Scientist: The target is a Mop domain-containing protein from Oxalobacteraceae: MNQLPGQIVTIDSHGSIALVDAIVAGQRFTAMLIGAGEEVAAWEPGMDVTLLFKEVEVSLAKNLMGQISLRNRIACTVTSIEHGRLMSRVMMDFQGYRIASVITTRSAQALAIAPGVSVEALIKANEMTVVPAP

The starting minibinder is: GFSEELRDIRWFYEAKKGQAQNLIKQFREGSEYSGDQLLSHIKQHLDDMIDFLQYLQANRGKLNGDDLKLLKRVKKETEEVQADYDELVKLNQ

Computed backbone of the complex, before any changes:
């Protein structure tokens, strides 16, 4: 499980959907919370939060050209990689924070993932969750 | 330690449980979303709850006494949401 400390900048809710934007180290992150209407009602801009997202829901891109609909497009540097037979765990640095991605070993090889490589971490807004900071 | 690693996954579980329960309530009370859309989202949250339950079960040997109490609670809550989901699937037919 990835976790990042952030602060809420905007909350936009309608019905059962809340779009929560938070800042982490100057980077805007967007979470789409489906079914979170009541607990989000007490949230406000400036509030300290923790962003949570699964390692398997982090896609990697290298030299991606053009536009994509994924809301979270995060510049990272690979720090290490651990190859399993079918799956590889990629450890990355995002401005001093650790982010991990689990991708297929075939994809890790095709992208030439190695320590020092620049990548973008891609996380869909609906795969990002937000909880109040402790 | 393992209990510290469990904290973030537990927070994720609690958020997914709350979201599933809210959508179940909206299904029963009426919503602007179709029954199919609500069931799809409920299922996604329930699958996240099941994933956490399976994670706890796979790491049972690493659980302390408080973690074992958590496992029992997570199992009960996941079964309750599963039962609610199954009921709503029948009603949506």
């Amino acid at each position: 499980m990835n976790q990042l400390p952030g602060q809420i900048v905007t909350i936009d809710s309608h019905g059962s959907i809340a779009l929560v934007d938070a800042i982490v180290a100057g980077q805007r992150f967007t979470a789409m919370l489906i079914g979170a209407g009541e607990e989000v009602a007490a949230w406000e801009p400036g509030m300290d939060v923790t962003l949570l997202f699964k390692e398997v829901e982090v896609s990697l891109a290298k030299n991606l050209m053009g536009q994509i609909s994924l809301r979270n497009r995060i510049a990272c540097t690979v720090t290490s990689i651990e190859h399993g037979r079918l799956m590889s765990r990629v450890m990355m640095d995002f401005q001093g924070y650790r982010i991990a991605s689990v991708i297929t070993t075939r994809s890790a090889q095709a992208l030439a993932i190695a320590p020092g490589v620049s990548v973008e971490a891609l996380i869909k807004a609906n795969e990002m969750t937000v909880v109040p900071a402790p | 330690g393992f209990s510290e690693e469990l904290r973030d996954i537990r927070w994720f579980y609690e958020a997914k449980k709350g979201q599933a329960q809210n959508l179940i309530k909206q299904f029963r009370e009426g919503s602007e979303y179709s029954g199919d859309q609500l069931l799809s989202h409920i299922k996604q949250h329930l699958d996240d709850m099941i994933d956490f339950l399976q994670y706890l079960q796979a790491n049972r040997g690493k659980l302390n006494g408080d973690d074992l109490k958590l496992l029992k609670r997570v199992k009960k809550e996941t079964e309750e949401v599963q039962a609610d989901y199954d009921e709503l699937v029948k009603l949506n037919q």

Colleague: All structures and outcomes here are computed rather than measured, with each effect drawn from comparing predicted interfaces.

Scientist: The binder's Asp8 rests against the target's Met1 and Gln3. What's the likely effect of changing aspartate 8 to alanine?

Colleague: Likely a large gain in binding, so this becomes the current lead. Ala8 keeps only the Met1 contact. A small nonpolar group probably suits that greasy neighbour better than a carboxylate, which is costly to shield from water.

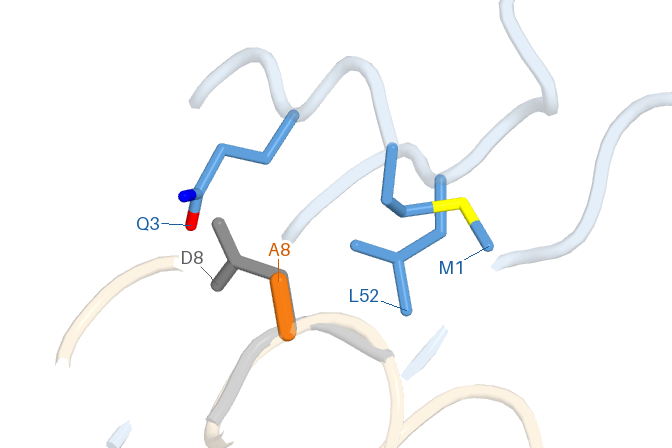
Aspartate 8 to alanine, with the old side chain gray, the new one orange, and the target's Met1, Gln3 and Leu52 blue. These views use one predicted model apiece and draw its polar contacts as dashes; some don't hold up in repeat predictions, and the text doesn't count them.

Scientist: The binder's Phe12 nestles among the target's Met1, Leu52, Lys54 and Thr129. Does phenylalanine 12 to serine make the binder less effective?

Colleague: Yes, far less effective in the prediction, so Phe12 stays. The binder can no longer be placed reliably on the target. Serine is presumably too small and polar to cover this patch.

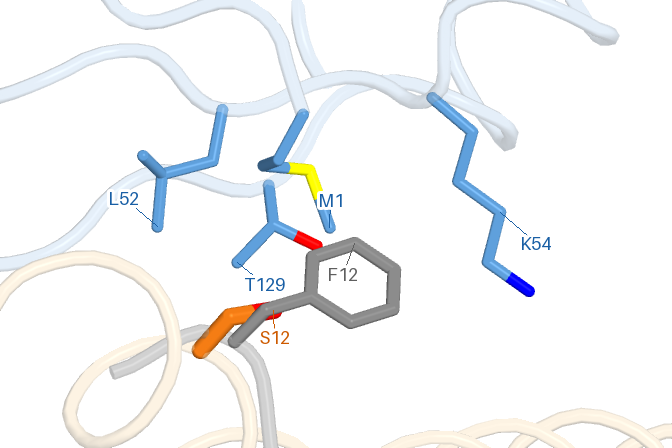
Phenylalanine 12 to serine, with the target's Met1, Leu52, Lys54 and Thr129.

Scientist: Would glutamate 4 to leucine, at a position that grazes the target's Gln3, strengthen the grip?

Colleague: No, the predicted grip weakens, and the swap is dropped. Leu4 finds no lasting partner, and the binder's Gln19 loses contact with the target's Ile34, although other contacts appear. This edge position may prefer a polar side chain.

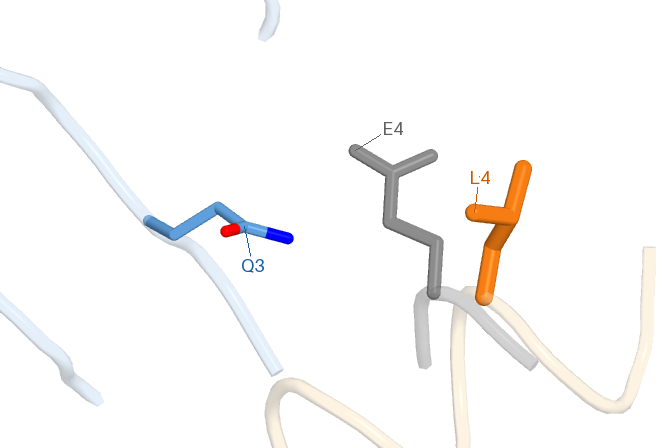
Glutamate 4 to leucine, beside the target's Gln3.

Scientist: The next round pairs glutamate 4 to histidine with glycine 18 to serine. The originals skim the target's Gln3 and Gly35, respectively. I'm curious whether the target is held more firmly.

Colleague: No, about as firmly in the model, so neither is kept. His4 leans on Gln3 and Ser18 hydrogen-bonds to the target's Glu39, but the binder's Glu5 now sits near the target's Glu55. That repulsion might offset the gains.

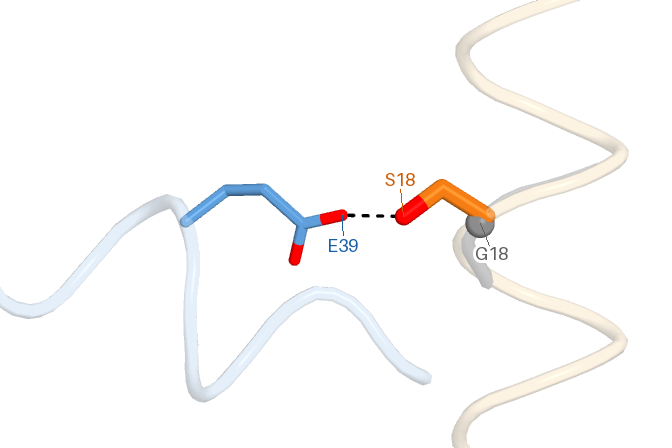
Glycine 18 to serine, beside the target's Glu39.

Scientist: The binder's Gln19 lies along the target's Ile34 and Gly35. What should glutamine 19 to histidine do?

Colleague: Likely nothing much, and the current lead stands. His19 keeps both contacts, reaches the target's Ala36 and hydrogen-bonds to its Glu39. The binder's Leu23 loses touch with Ile34, perhaps cancelling the benefit.

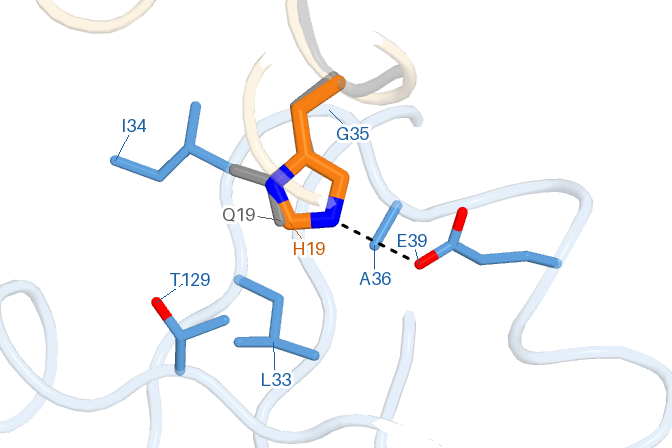
Glutamine 19 to histidine, with the target's Ile34, Gly35, Ala36 and Glu39.

Scientist: On the binder's second helix, His41 touches the target's Ile34, and Asp51 forms a salt bridge with its Lys54. Do histidine 41 to tryptophan and aspartate 51 to glutamate make the binder less effective?

Colleague: No, it is predicted to be more effective, and both join the current lead. Trp41 spans the target's Ile17 and Ile34, while Glu51 keeps the bridge. The larger ring plausibly buries more hydrophobic surface, but neither swap can be credited alone.

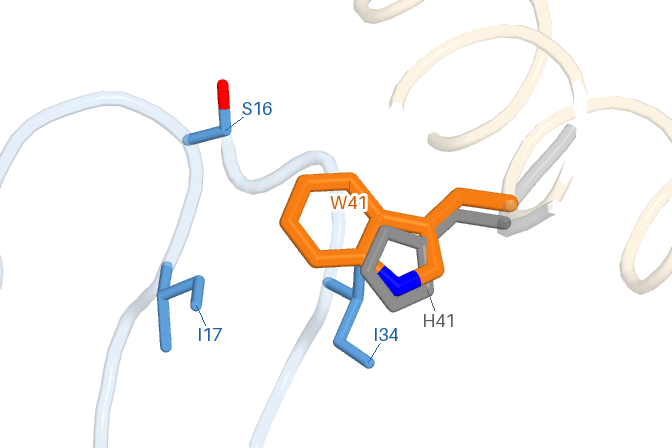
Histidine 41 to tryptophan, with the target's Ser16, Ile17 and Ile34.

Scientist: The binder's Trp11 leans on the target's Pro134. Would tryptophan 11 to leucine tighten the hold?

Colleague: No, predicted binding stays roughly where it was, and Trp11 remains. Leu11 only brushes the target's Leu52 and Val131, which suggests the big ring contributes little.

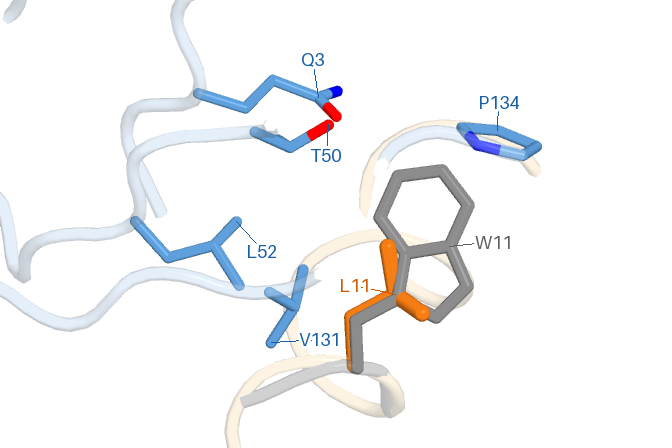
Tryptophan 11 to leucine, with the target's Leu52, Val131 and Pro134.

Scientist: The binder's Ile9 just reaches the target's Met1. I wonder whether isoleucine 9 to alanine leaves the target more firmly bound.

Colleague: No, about as firmly by the prediction, so it is set aside. Ala9 makes no consistent contact, and the binder's Glu5 loses both a hydrogen bond to Met1's backbone and its unfavorable approach to the target's Glu55. Those changes may balance.

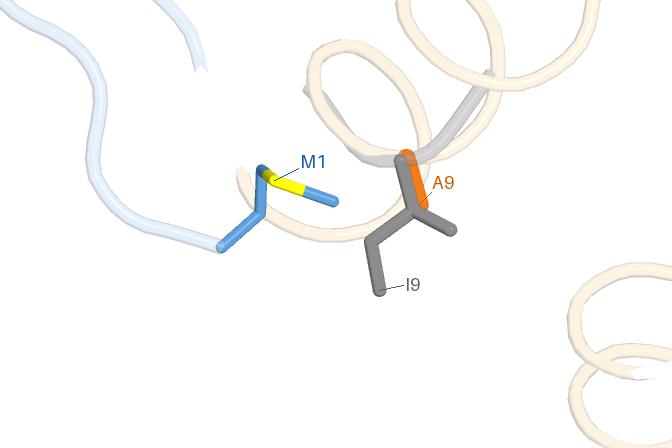
Isoleucine 9 to alanine, beside the target's Met1.

Scientist: Starting from that same light contact, what's the likely effect of isoleucine 9 to arginine?

Colleague: Likely a gain in binding, and Arg9 enters the current lead. It too only grazes the target's Met1, so the contacts don't explain the improvement.

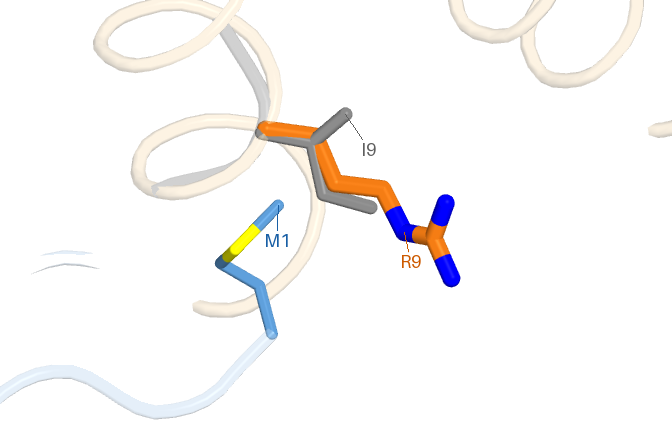
Isoleucine 9 to arginine, beside the target's Met1.

Scientist: Now tryptophan 11 to leucine comes with leucine 91 to alanine. Trp11 meets the target's Pro134, while Leu91, on the third helix, has no regular target partner. Is the binder less effective?

Colleague: No, it is modelled as about equally effective, and neither is adopted. Leu11 again skims the target's Leu52 and Val131, and Ala91 stays unengaged. Neither position seems to bear much load.

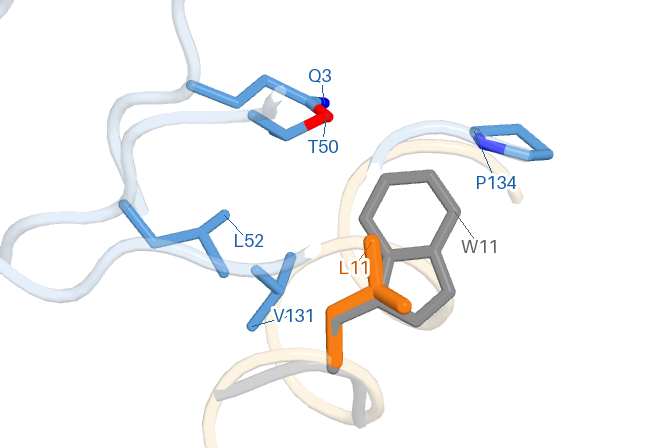
Tryptophan 11 to leucine, near the target's Leu52, Val131 and Pro134.

Scientist: The binder's Gly18 scarcely meets the target's Gly35. Would glycine 18 to lysine strengthen the grip?

Colleague: No, the computed grip hardly moves, so glycine stays. Lys18 lies against the target's Glu39 without forming a salt bridge, which may be why the opposite charges bring no benefit.

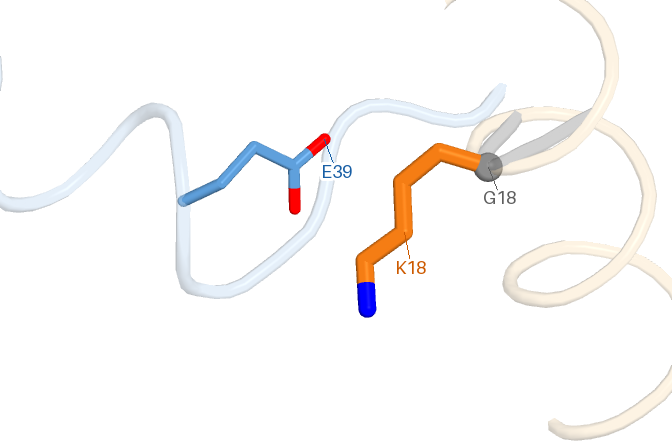
Glycine 18 to lysine, beside the target's Glu39.

Scientist: The binder's Ala15 lightly touches the target's Thr129 and Val131. I'm curious whether alanine 15 to leucine holds the target more firmly than the current lead does.

Colleague: No, far less firmly in the prediction, so Ala15 is retained. Leu15 presses on both residues, while the binder's Gln26 and Tyr33 lose their packing against the target's Ser16. The extra bulk probably wedges the first helix out of position.

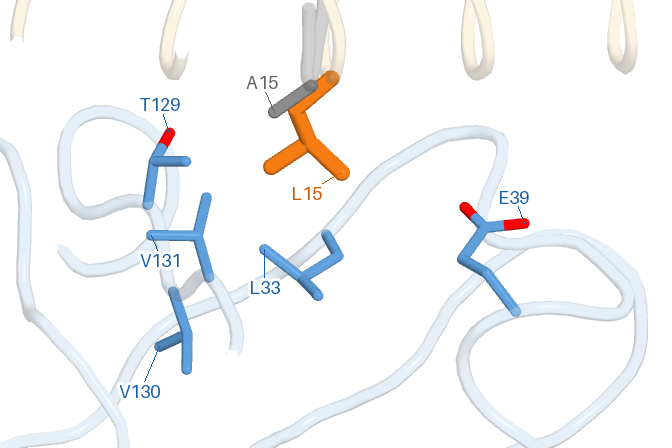
Alanine 15 to leucine, with the target's Leu33, Thr129 and Val131.

Scientist: The binder's His45 hydrogen-bonds to the backbone of the target's Ile34. What's expected from histidine 45 to methionine?

Colleague: Likely no real change, and it isn't carried forward. Met45 settles against Ile34, so nonpolar contact may compensate for the lost hydrogen bond.

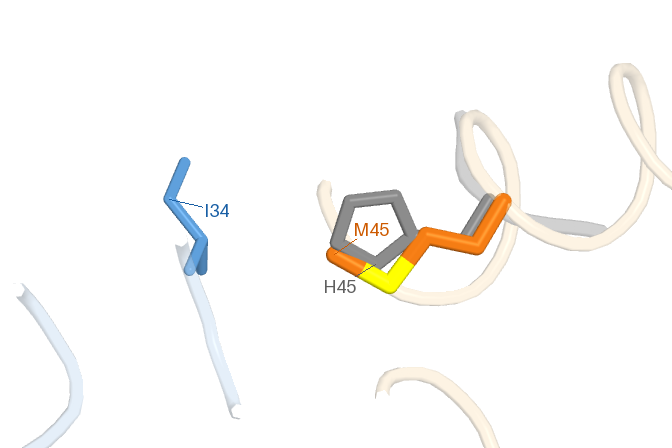
Histidine 45 to methionine, beside the target's Ile34.

Scientist: Does phenylalanine 12 to tryptophan, where the ring meets the target's Met1, Leu52, Lys54 and Thr129, make the binder less effective?

Colleague: No, about equally effective as modelled, so Phe12 stays. Trp12 touches the same residues. Taken with the serine result, this suggests the patch needs a large hydrophobic face, which either ring supplies.

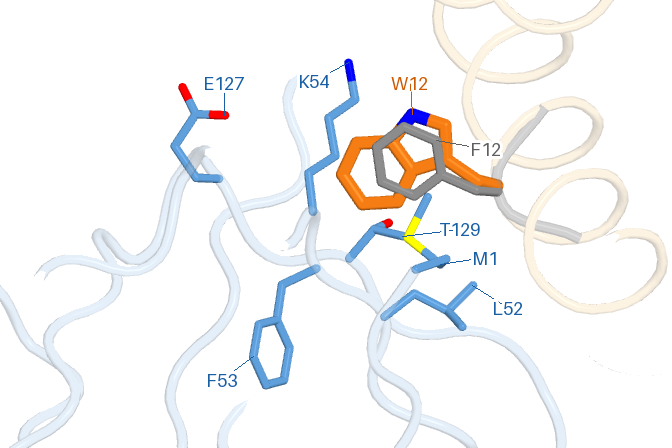
Phenylalanine 12 to tryptophan, with the target's Met1, Leu52, Lys54 and Thr129.

Scientist: The binder's His45 bonds to the target's Ile34 backbone, and Asp48 forms a salt bridge with the target's Lys54. Would histidine 45 to tyrosine plus aspartate 48 to tyrosine strengthen the grip?

Colleague: No, the pair is predicted to weaken it and is dropped. Tyr45 keeps the backbone bond and rests on Ile34, while Tyr48 trades the bridge for a hydrogen bond to the target's Glu127. The binder's Trp41 also leaves the target's Ile17. Either loss could matter, and the swaps' effects can't be separated.

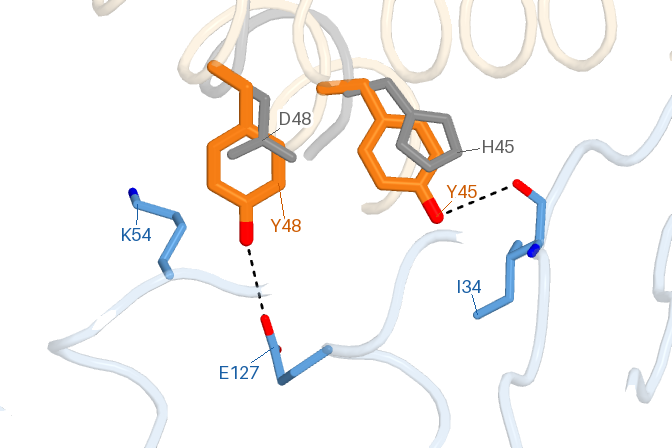
Histidine 45 to tyrosine and aspartate 48 to tyrosine, with the target's Ile34, Lys54 and Glu127.

Scientist: The binder's Glu51 also pairs with the target's Lys54. I'd like to know whether glutamate 51 to tyrosine gives a firmer hold.

Colleague: No, the expected hold is about the same, and Glu51 remains. Tyr51 lies against the lysine, so ring packing may stand in for the salt bridge.

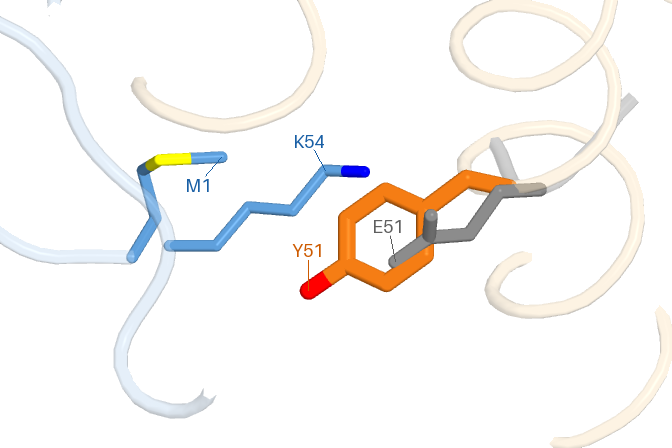
Glutamate 51 to tyrosine, with the target's Met1 and Lys54.

Scientist: In the current lead, Gln19 still touches the target's Ile34 and Gly35. What's the likely effect of glutamine 19 to histidine now?

Colleague: Likely no real change, so glutamine stays. His19 makes the same contacts and appears to be a near-equivalent, although the binder's Leu23 again parts from Ile34.

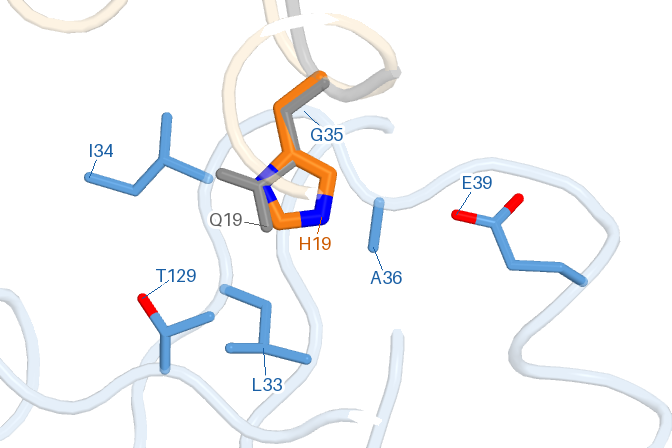
Glutamine 19 to histidine, near the target's Ile34, Gly35, Ala36 and Glu39.

Scientist: Glu32, in a binder loop, hydrogen-bonds to the target's His14. Does glutamate 32 to leucine make the binder less effective?

Colleague: No, it is predicted to be about as effective, and the current lead is unchanged. Leu32 rests against His14, apparently an even trade for the hydrogen bond.

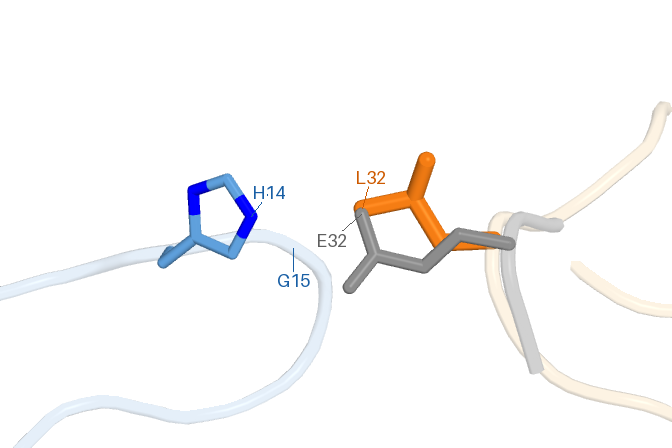
Glutamate 32 to leucine, with the target's His14 and Gly15.

Scientist: Which design comes out best overall?

Colleague: The one combining aspartate 8 to alanine, isoleucine 9 to arginine, histidine 41 to tryptophan and aspartate 51 to glutamate. Its interface is modelled with confidence, and it is predicted to bind far better than the start: GFSEELRARRWFYEAKKGQAQNLIKQFREGSEYSGDQLLSWIKQHLDDMIEFLQYLQANRGKLNGDDLKLLKRVKKETEEVQADYDELVKLNQ

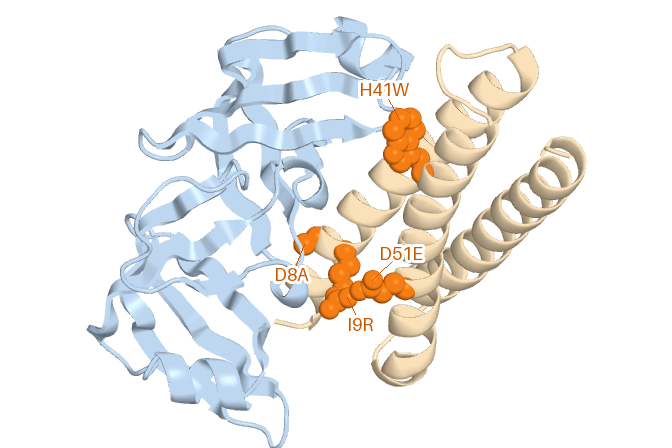
The final complex, with the target pale blue, the binder pale orange and side chains that differ from the start as orange spheres.

Scientist: So what does this target want from a binder?

Colleague: On the binder's first helix, the predictions favor a large aromatic at 12 against the target's Met1, Leu52, Lys54 and Thr129, flanked by small alanines at 8 and 15. They also favor arginine at 9, for unclear reasons. Further along, the binder's Gln19, Asn22 and Leu23 cover the target's Ile34 and Gly35, and Lys25 pairs with the target's Glu38, though of these only position 19 is varied.

On the second helix, they favor tryptophan at 41 over the target's Ile17 and Ile34, together with glutamate at 51, which joins the binder's Asp48 in bridging to the target's Lys54. Tyrosine at 51 or methionine at 45 does about as well.

They disfavor a small polar residue at binder position 12, extra bulk at 15, aspartate at 8, leucine at 4, and paired tyrosines at 45 and 48. Added contacts at 18 and 19 bring no predicted gain.